Designing a nanobody against Ync

A proline lodged in a helix, with leucines close by, marks our site on Ync, a protein from Pseudomonadota. Nothing here was measured: the structures were computed, and every effect on binding was judged from a predicted interface.

The target: MAFADVYKKQVALLLRVLPFVTDEECFALKGGTAINLFVRDMPRLSVDIDLTYVPVAPRAESLADIDAAMKRIVGKIEEKIPGAQVHETQKEGAIVKLVVRSQNVQIKIEVTPVLRGCVGVLAAC

The starting nanobody: QVQLVESGGGLVQAGGSLRLSCAASGRLLQFLVFGWFRQAPGKEREFVAAIVWGGGSTYYADSVKGRFTISRDNAKNTVYLQMNSLKPEDTAVYYCAAILDLGGPVTRPELYHYWGQGTQVTVSS

Co-folded model of the target and the binder:
Amino acid sequence: MAFADVYKKQVALLLRVLPFVTDEECFALKGGTAINLFVRDMPRLSVDIDLTYVPVAPRAESLADIDAAMKRIVGKIEEKIPGAQVHETQKEGAIVKLVVRSQNVQIKIEVTPVLRGCVGVLAAC
Amino acid sequence: QVQLVESGGGLVQAGGSLRLSCAASGRLLQFLVFGWFRQAPGKEREFVAAIVWGGGSTYYADSVKGRFTISRDNAKNTVYLQMNSLKPEDTAVYYCAAILDLGGPVTRPELYHYWGQGTQVTVSS
């Protein structure tokens, strides 16, 4: 696959998926823009979107929110991107990683929970 | 989807000034690089200037540096190209284009995903 074709397909997939991710207000992109498509002027077949869960909530509530948000993202991808394949990875019963494939390119979406709320009582978490 | 509409082209005397506008609509505009390209009859489309929306970094072709200024208005979702000290060699159709800010080159027209329909600029002797 020629450089321009891989690049165009990656950009097209990113442009269709990224709005579904940014619609979830409980997520933020790590380090500002954590999307890097190029390695030494060559597009990759895979791109990582690294997210942080933003709200301050107990672990169980945070995982439930993450799972619900990820399921909404999957639903929108399956509805609006015909032929896209979505693979889910769970941790502790919550979807924490998605791999979205379309036309020989893919995007990985991964959420890292930020565990807060136990200031002064660390063992209670 | 992103849509781009150029305006502000016209006929101007050499040494004159003209300001082009690119009205953008759609989602996730804050993640885009906006570029101006131009194409003279019988020539390839060439890079003129680009602006990174998020950080405001700007880039210019050597042939326009010091004469042209790219800028943006966040409230109006509009990118401007102020063209001063115009020369007959600046005569072309000017296109607004946009691409995701992926850390790649901003000067290569084949990498831009969204394009306007163009606006004619004619500089008379």

Numbering runs sequentially along each chain, not by an antibody scheme. Each step mutated the parent, the best binder up to that point.

Step 1. We began with L28R in CDR1, where the leucine had no reliable contacts because the starting design had no dependable pose. Against the parent, the predicted advantage went to the parent. The variant was equally hard to place, so no contact explained the result.

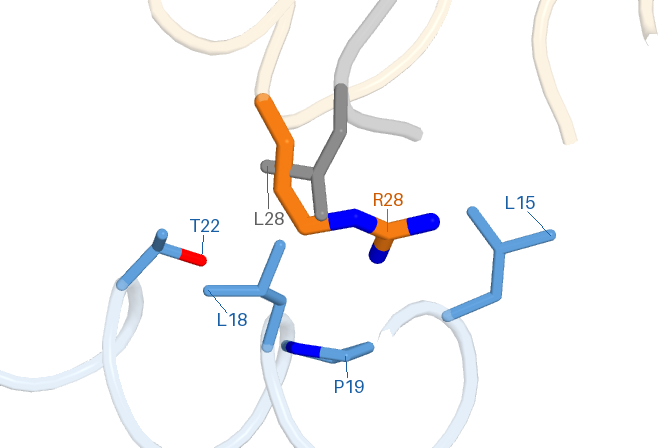
L28R near target Leu18, Pro19 and Thr22, with the old side chain gray, the new one orange and target residues blue. Throughout, dashed lines are the polar contacts of just the one model drawn; the discussion ignores those that don't recur across predictions.

Step 2. R27E reversed the charge next door, at an arginine with no established partner. Once it was made, the predicted interaction was undermined. The pose stayed uncertain, and we kept arginine.

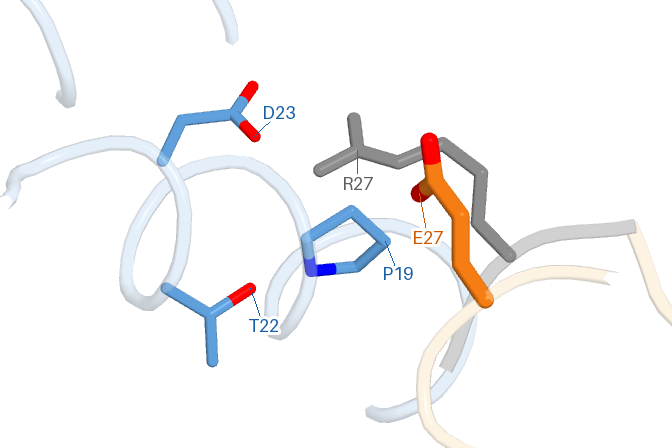
R27E near target Pro19, Thr22 and Asp23.

Step 3. I99L exchanged isomers in CDR3, again with no known contacts. Per the model, binding moved neither up nor down. Leucine only grazed target Tyr7, apparently too little to matter, and the parent stayed.

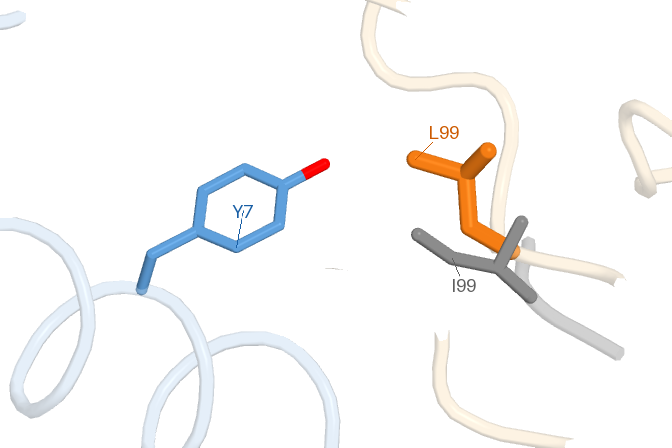
I99L near target Tyr7.

Step 4. L102W+R108Y put aromatics at two CDR3 positions whose partners were unresolved. Bearing both, the binder was predicted to bind less strongly. No trustworthy pose emerged to explain why, and the pair was dropped.

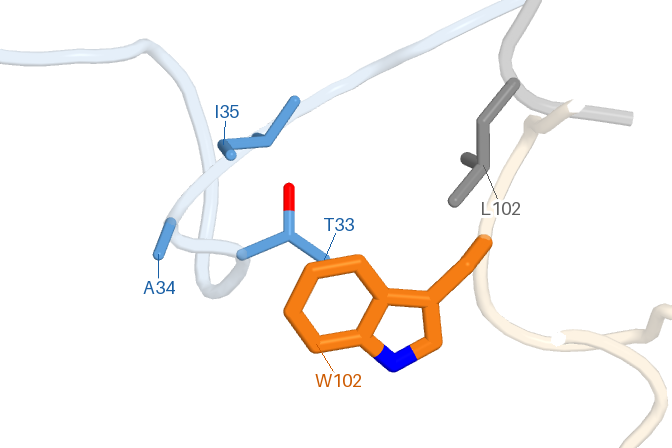
L102W near target Thr33, Ala34 and Ile35, with the old binder laid onto the new pose.

Step 5. D101N neutralized a CDR3 aspartate with no defined contact. Against the parent, the predicted advantage went to the variant, which we carried forward. Asn101 just brushed target Ile35. Perhaps a neutral amide was easier than a charge to bring near that nonpolar residue.

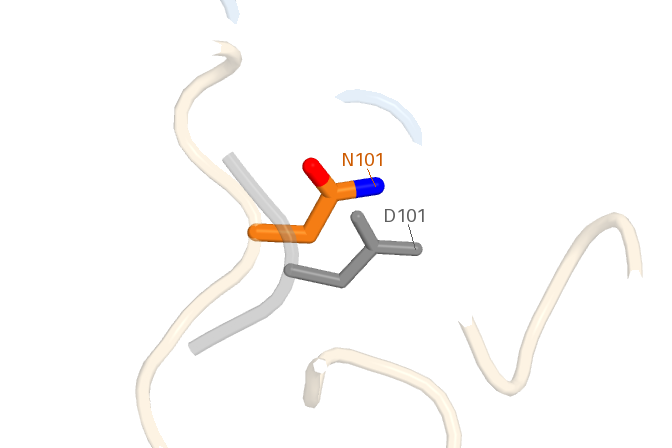
D101N, with no target residue close enough to draw.

Step 6. Next came L28I+L32F+H113F. Leu28 lay against target Leu18, Pro19 and Thr22, Leu32 had no steady partner, and His113 touched target Leu15. With these mutations, the modelled interaction was strengthened, giving a new parent. Ile28 kept the same neighbors, Phe32 reached Leu15, and Phe113 covered target Tyr7, Lys8, Val11 and Leu15. Binder Leu111 gained target Phe3 and a backbone hydrogen bond to Tyr7, while binder Ile99 left Tyr7, and Leu100 and Leu102 left target Leu14. Broader hydrophobic burial probably helped, though the mutations shared the credit.

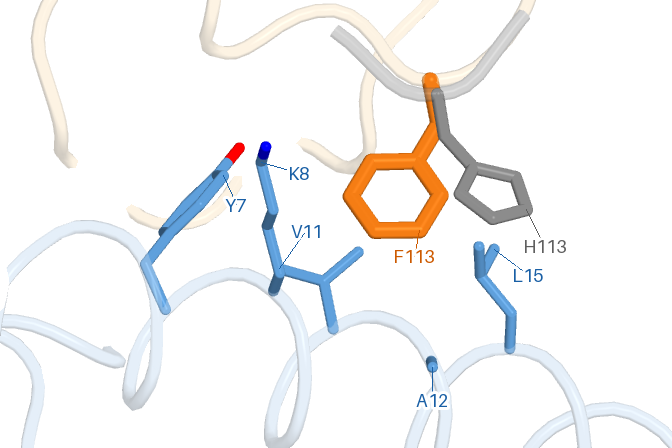
H113F near target Tyr7, Lys8, Val11, Ala12 and Leu15.

Step 7. We tried I28V+Q30Y+N101L. Ile28 rested on target Leu18, Pro19 and Thr22, Gln30 met Thr33, and Asn101 made a backbone-to-backbone hydrogen bond with Ile35. Per the model, binding moved sharply downward, and the parent stayed. The pose became unreliable, and with three contact residues changed, we could not single out a cause.

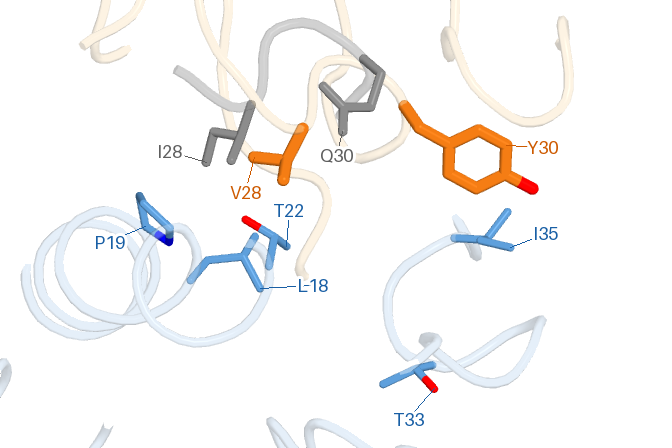
I28V+Q30Y near target Leu18, Pro19, Thr22, Thr33 and Ile35.

Step 8. F31W+Y114W enlarged two aromatics. Phe31 nestled among target Leu18, Thr22, Leu29 and Thr33, and Tyr114 leaned on Leu15. With both tryptophans, the binder was predicted to bind far less strongly and was discarded. It had no dependable pose; one or both indoles may have been too bulky.

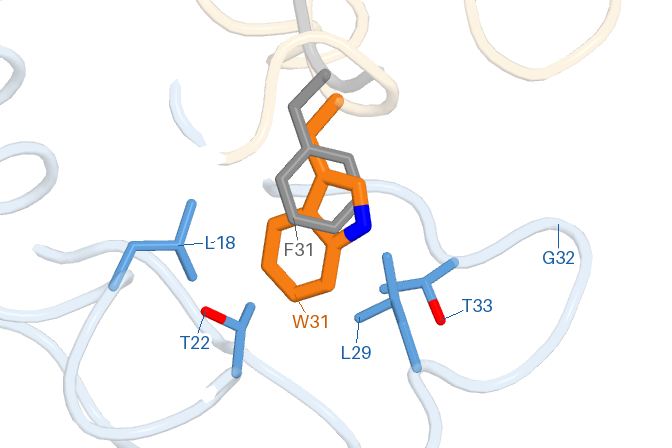
F31W near target Leu18, Thr22, Leu29 and Thr33.

Step 9. L100N replaced a CDR3 leucine that touched target Leu15. In the predicted comparison, the parent held a large advantage and remained. The variant could not be placed reliably. Asparagine is similar in size but polar, which suggested that this spot needed a hydrophobic side chain.

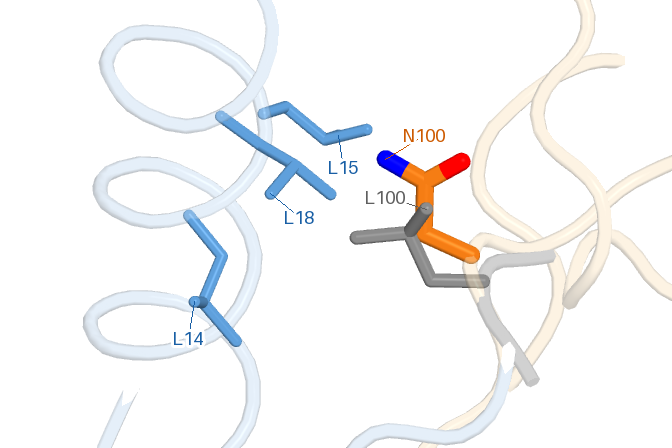
L100N near target Leu14, Leu15 and Leu18, with the variant laid onto the earlier design's pose.

Step 10. R27D changed an arginine that now lay against target Pro19, hydrogen-bonded to its backbone and formed a salt bridge with Asp23. The predicted interaction was severely undermined, so arginine stayed. Asp27 held no steady contact. Binder Leu111 also lost target Phe3 and its Tyr7 bond, although binder Ile99 and Leu102 regained Tyr7 and Leu14. Both acids tried here had fared worse, plausibly because they put negative charge near Asp23.

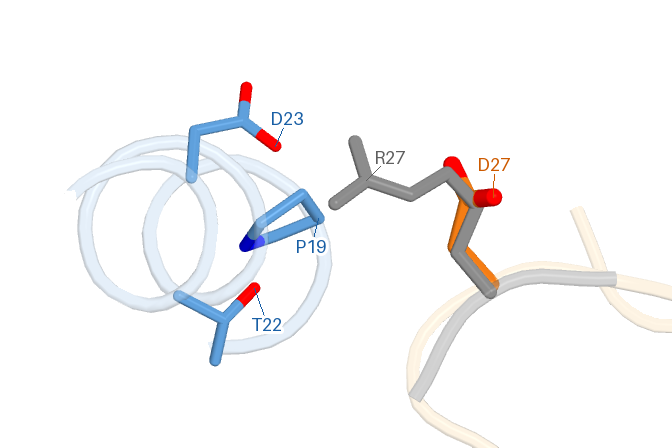
R27D near target Pro19, Thr22 and Asp23.

Step 11. G54S+L102S introduced two serines. Gly54 in CDR2 grazed target Thr33, while Leu102 rested on Leu37 and shared a backbone hydrogen bond with it. Per the model, binding moved upward, and this became the parent. Ser54 settled against Thr33, and Ser102 touched target Leu37 and Phe38, without that bond. Binder Gln30 gained a backbone hydrogen bond to Thr33, Phe31 reached target Ile35, and Leu100 regained Leu14. The pair seemed to seat the binder more closely along the target loop.

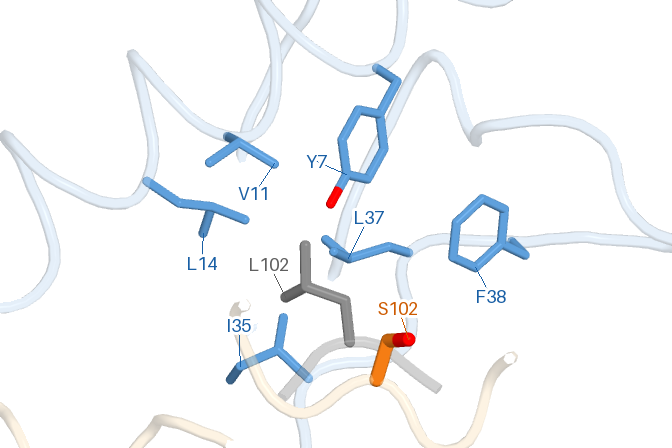
L102S near target Leu14, Ile35, Leu37 and Phe38.

Step 12. We turned to F31L+N101R+L111N. Phe31 filled its pocket between target Leu18 and Ile35, Asn101 touched Ala34 and bonded to Ile35, and Leu111 engaged Phe3 and Tyr7. Bearing all three, the binder was expected to bind far less strongly and was set aside. No reliable pose survived. A lost ring, an added charge or a polar group beside aromatics could each have been responsible.

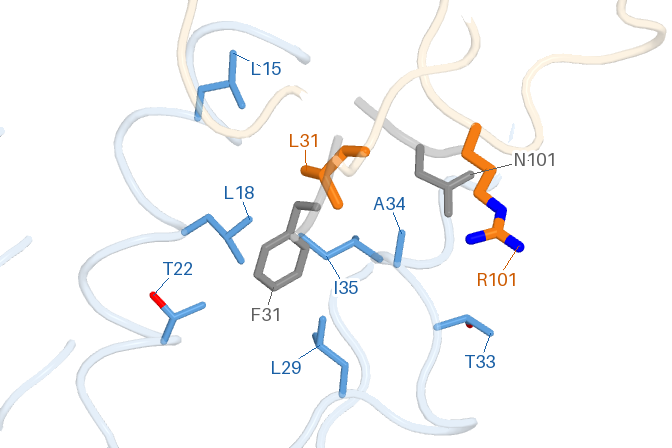
F31L+N101R near target Leu18, Thr22, Leu29, Ala34 and Ile35.

Step 13. F31Y+L111V+F113L revisited Phe31 and Leu111, with those same contacts, and added Phe113, then on target Val11 and Leu15. The predicted advantage lay heavily with the parent, which we kept. Tyr31 lost target Ile35, Val111 retained only Phe3, and Leu113 only Val11. Binder Gln30 lost its hydrogen bond, though Ile99 picked up target Tyr7. Thinner packing at all three positions was the likely cost.

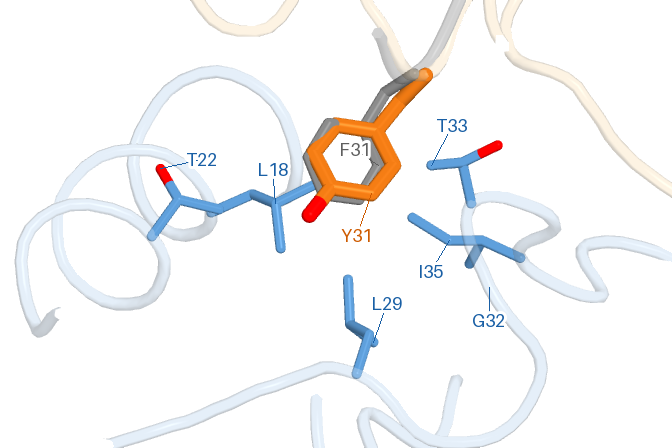
F31Y near target Leu18, Thr22, Leu29, Thr33 and Ile35.

Step 14. L111I altered only the leucine that touched target Phe3 and Tyr7, with its backbone bonded to Tyr7. The modelled interaction was undermined, and leucine stayed. Isoleucine kept Tyr7 and the bond but lost Phe3. Like valine, it branches close to the backbone, a shape that may fit here less well.

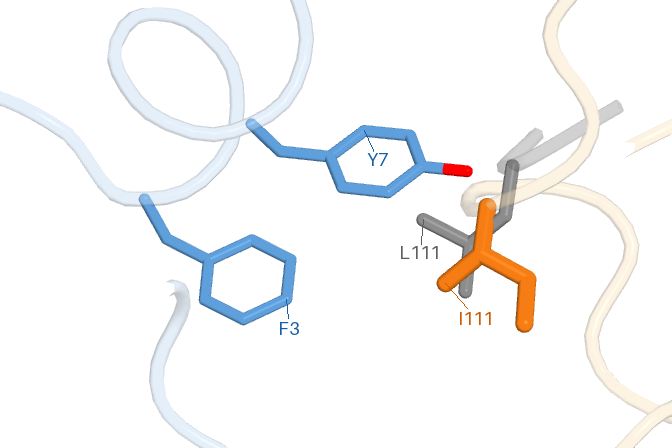
L111I near target Phe3 and Tyr7.

Step 15. R108S shortened a CDR3 arginine with no steady contact. Per the model, binding stayed about level, so the parent remained. Serine found no partner either, consistent with a peripheral position. Binder Leu111 lost target Phe3 here too, so that loss alone probably did not explain the previous step.

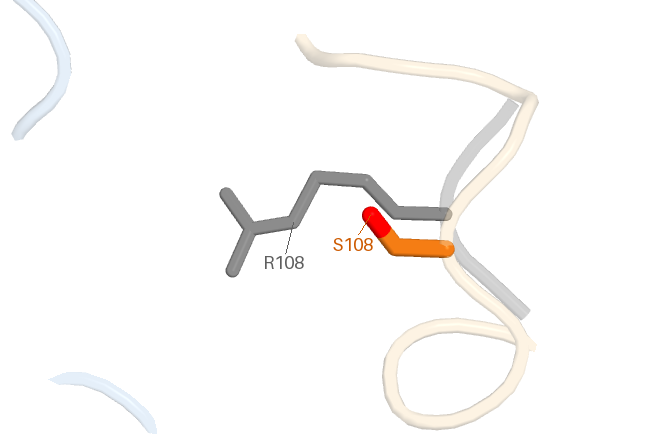
R108S, with no target residue close enough to draw.

Step 16. V52S replaced a CDR2 valine that had no steady hold on the target. Bearing serine, the binder was predicted to bind more strongly and became the parent. Ser52 made no steady contact itself, but binder Leu100 gained target Leu37. The effect was presumably indirect, perhaps through the way the binder's loops settled together.

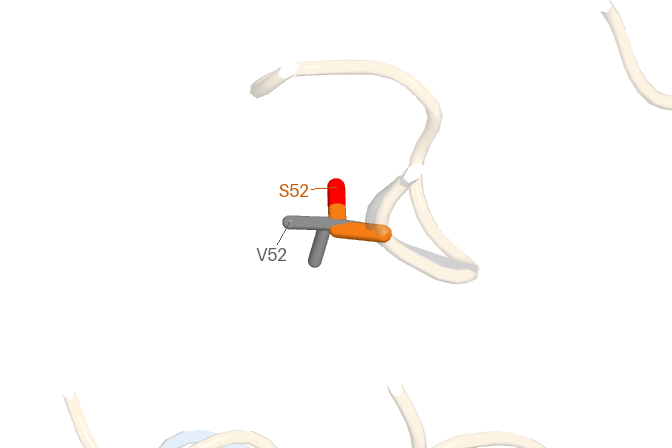
V52S, with no target residue close enough to draw.

Step 17. I28L+R108L changed Ile28, now on target Leu15, Leu18 and Pro19, and Arg108, which skimmed Phe3. The predicted advantage went to the parent, and it stayed. Leu28 traded Leu15 for Thr22, Leu108 found no partner, and binder Arg27 lost a hydrogen bond to Thr22. The shift in CDR1 may have mattered, but neither mutation was tested alone.

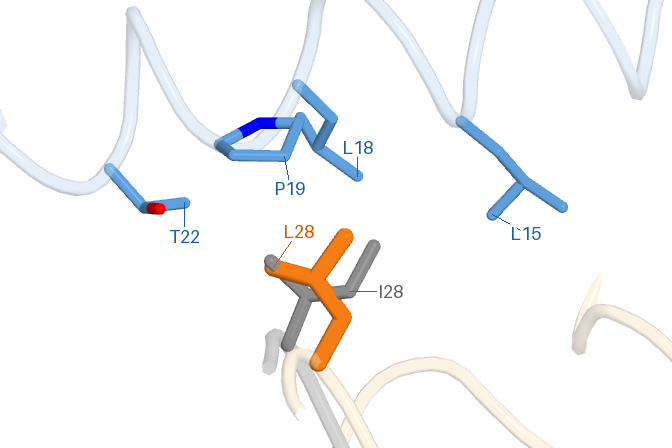
I28L near target Leu15, Leu18, Pro19 and Thr22.

Step 18. F32L restored the original leucine where phenylalanine touched target Leu15. Once it was made, the predicted interaction was undermined, so we kept Phe32. Leucine made no steady contact, and although binder Arg27 regained its bond to the backbone of target Pro19, the ring's longer reach apparently mattered more.

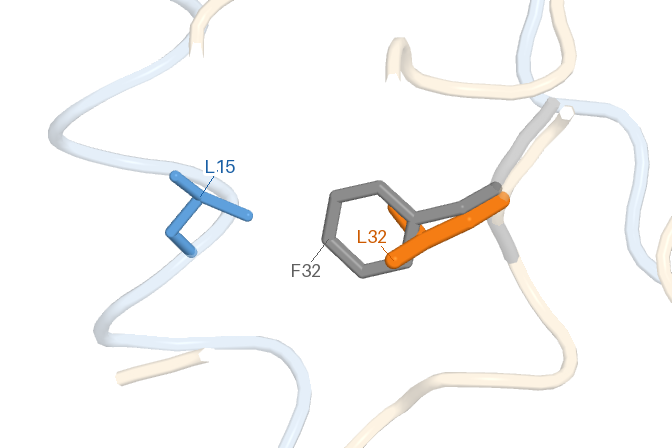
F32L near target Leu15.

The best design overall came from step 16 and carried L28I+L32F+V52S+G54S+D101N+L102S+H113F. It had a confidently modelled interface and was predicted to bind far better than the start.

Its sequence: QVQLVESGGGLVQAGGSLRLSCAASGRILQFFVFGWFRQAPGKEREFVAAISWSGGSTYYADSVKGRFTISRDNAKNTVYLQMNSLKPEDTAVYYCAAILNSGGPVTRPELYFYWGQGTQVTVSS

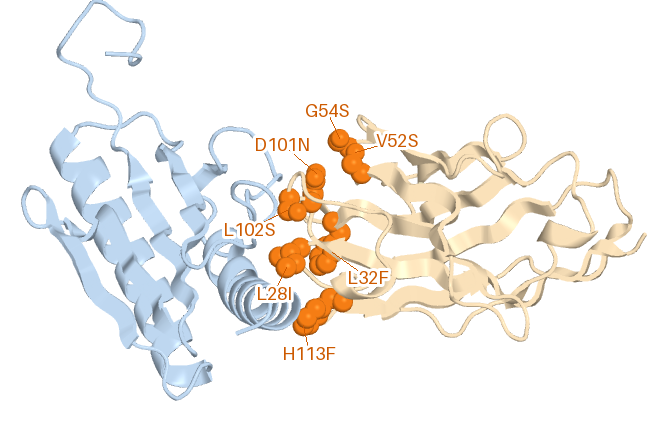
The final complex, with the target pale blue, the binder pale orange and side chains that differ from the start as orange spheres.

So what did this target want? Above all, the predictions favored hydrophobic cover around its Leu15, supplied by binder Ile28, Phe32, Leu100, Phe113 and Tyr114. They favored phenylalanine at binder position 31, between target helix and loop, and leucine at 111, against target Tyr7. At the polar edge, they preferred binder Arg27 facing target Asp23.

Along the target loop from Thr33 to Phe38, the favored design used backbone hydrogen bonds from binder Gln30 and Asn101, with a small serine at 102. Serines at binder positions 52 and 54 accompanied predicted gains without lasting contacts of their own.

The predictions argued against acids at binder position 27, polar asparagine at 100, leucine at 32 and early branching at 111. Every replacement of Phe31 also fared badly, though always alongside other mutations.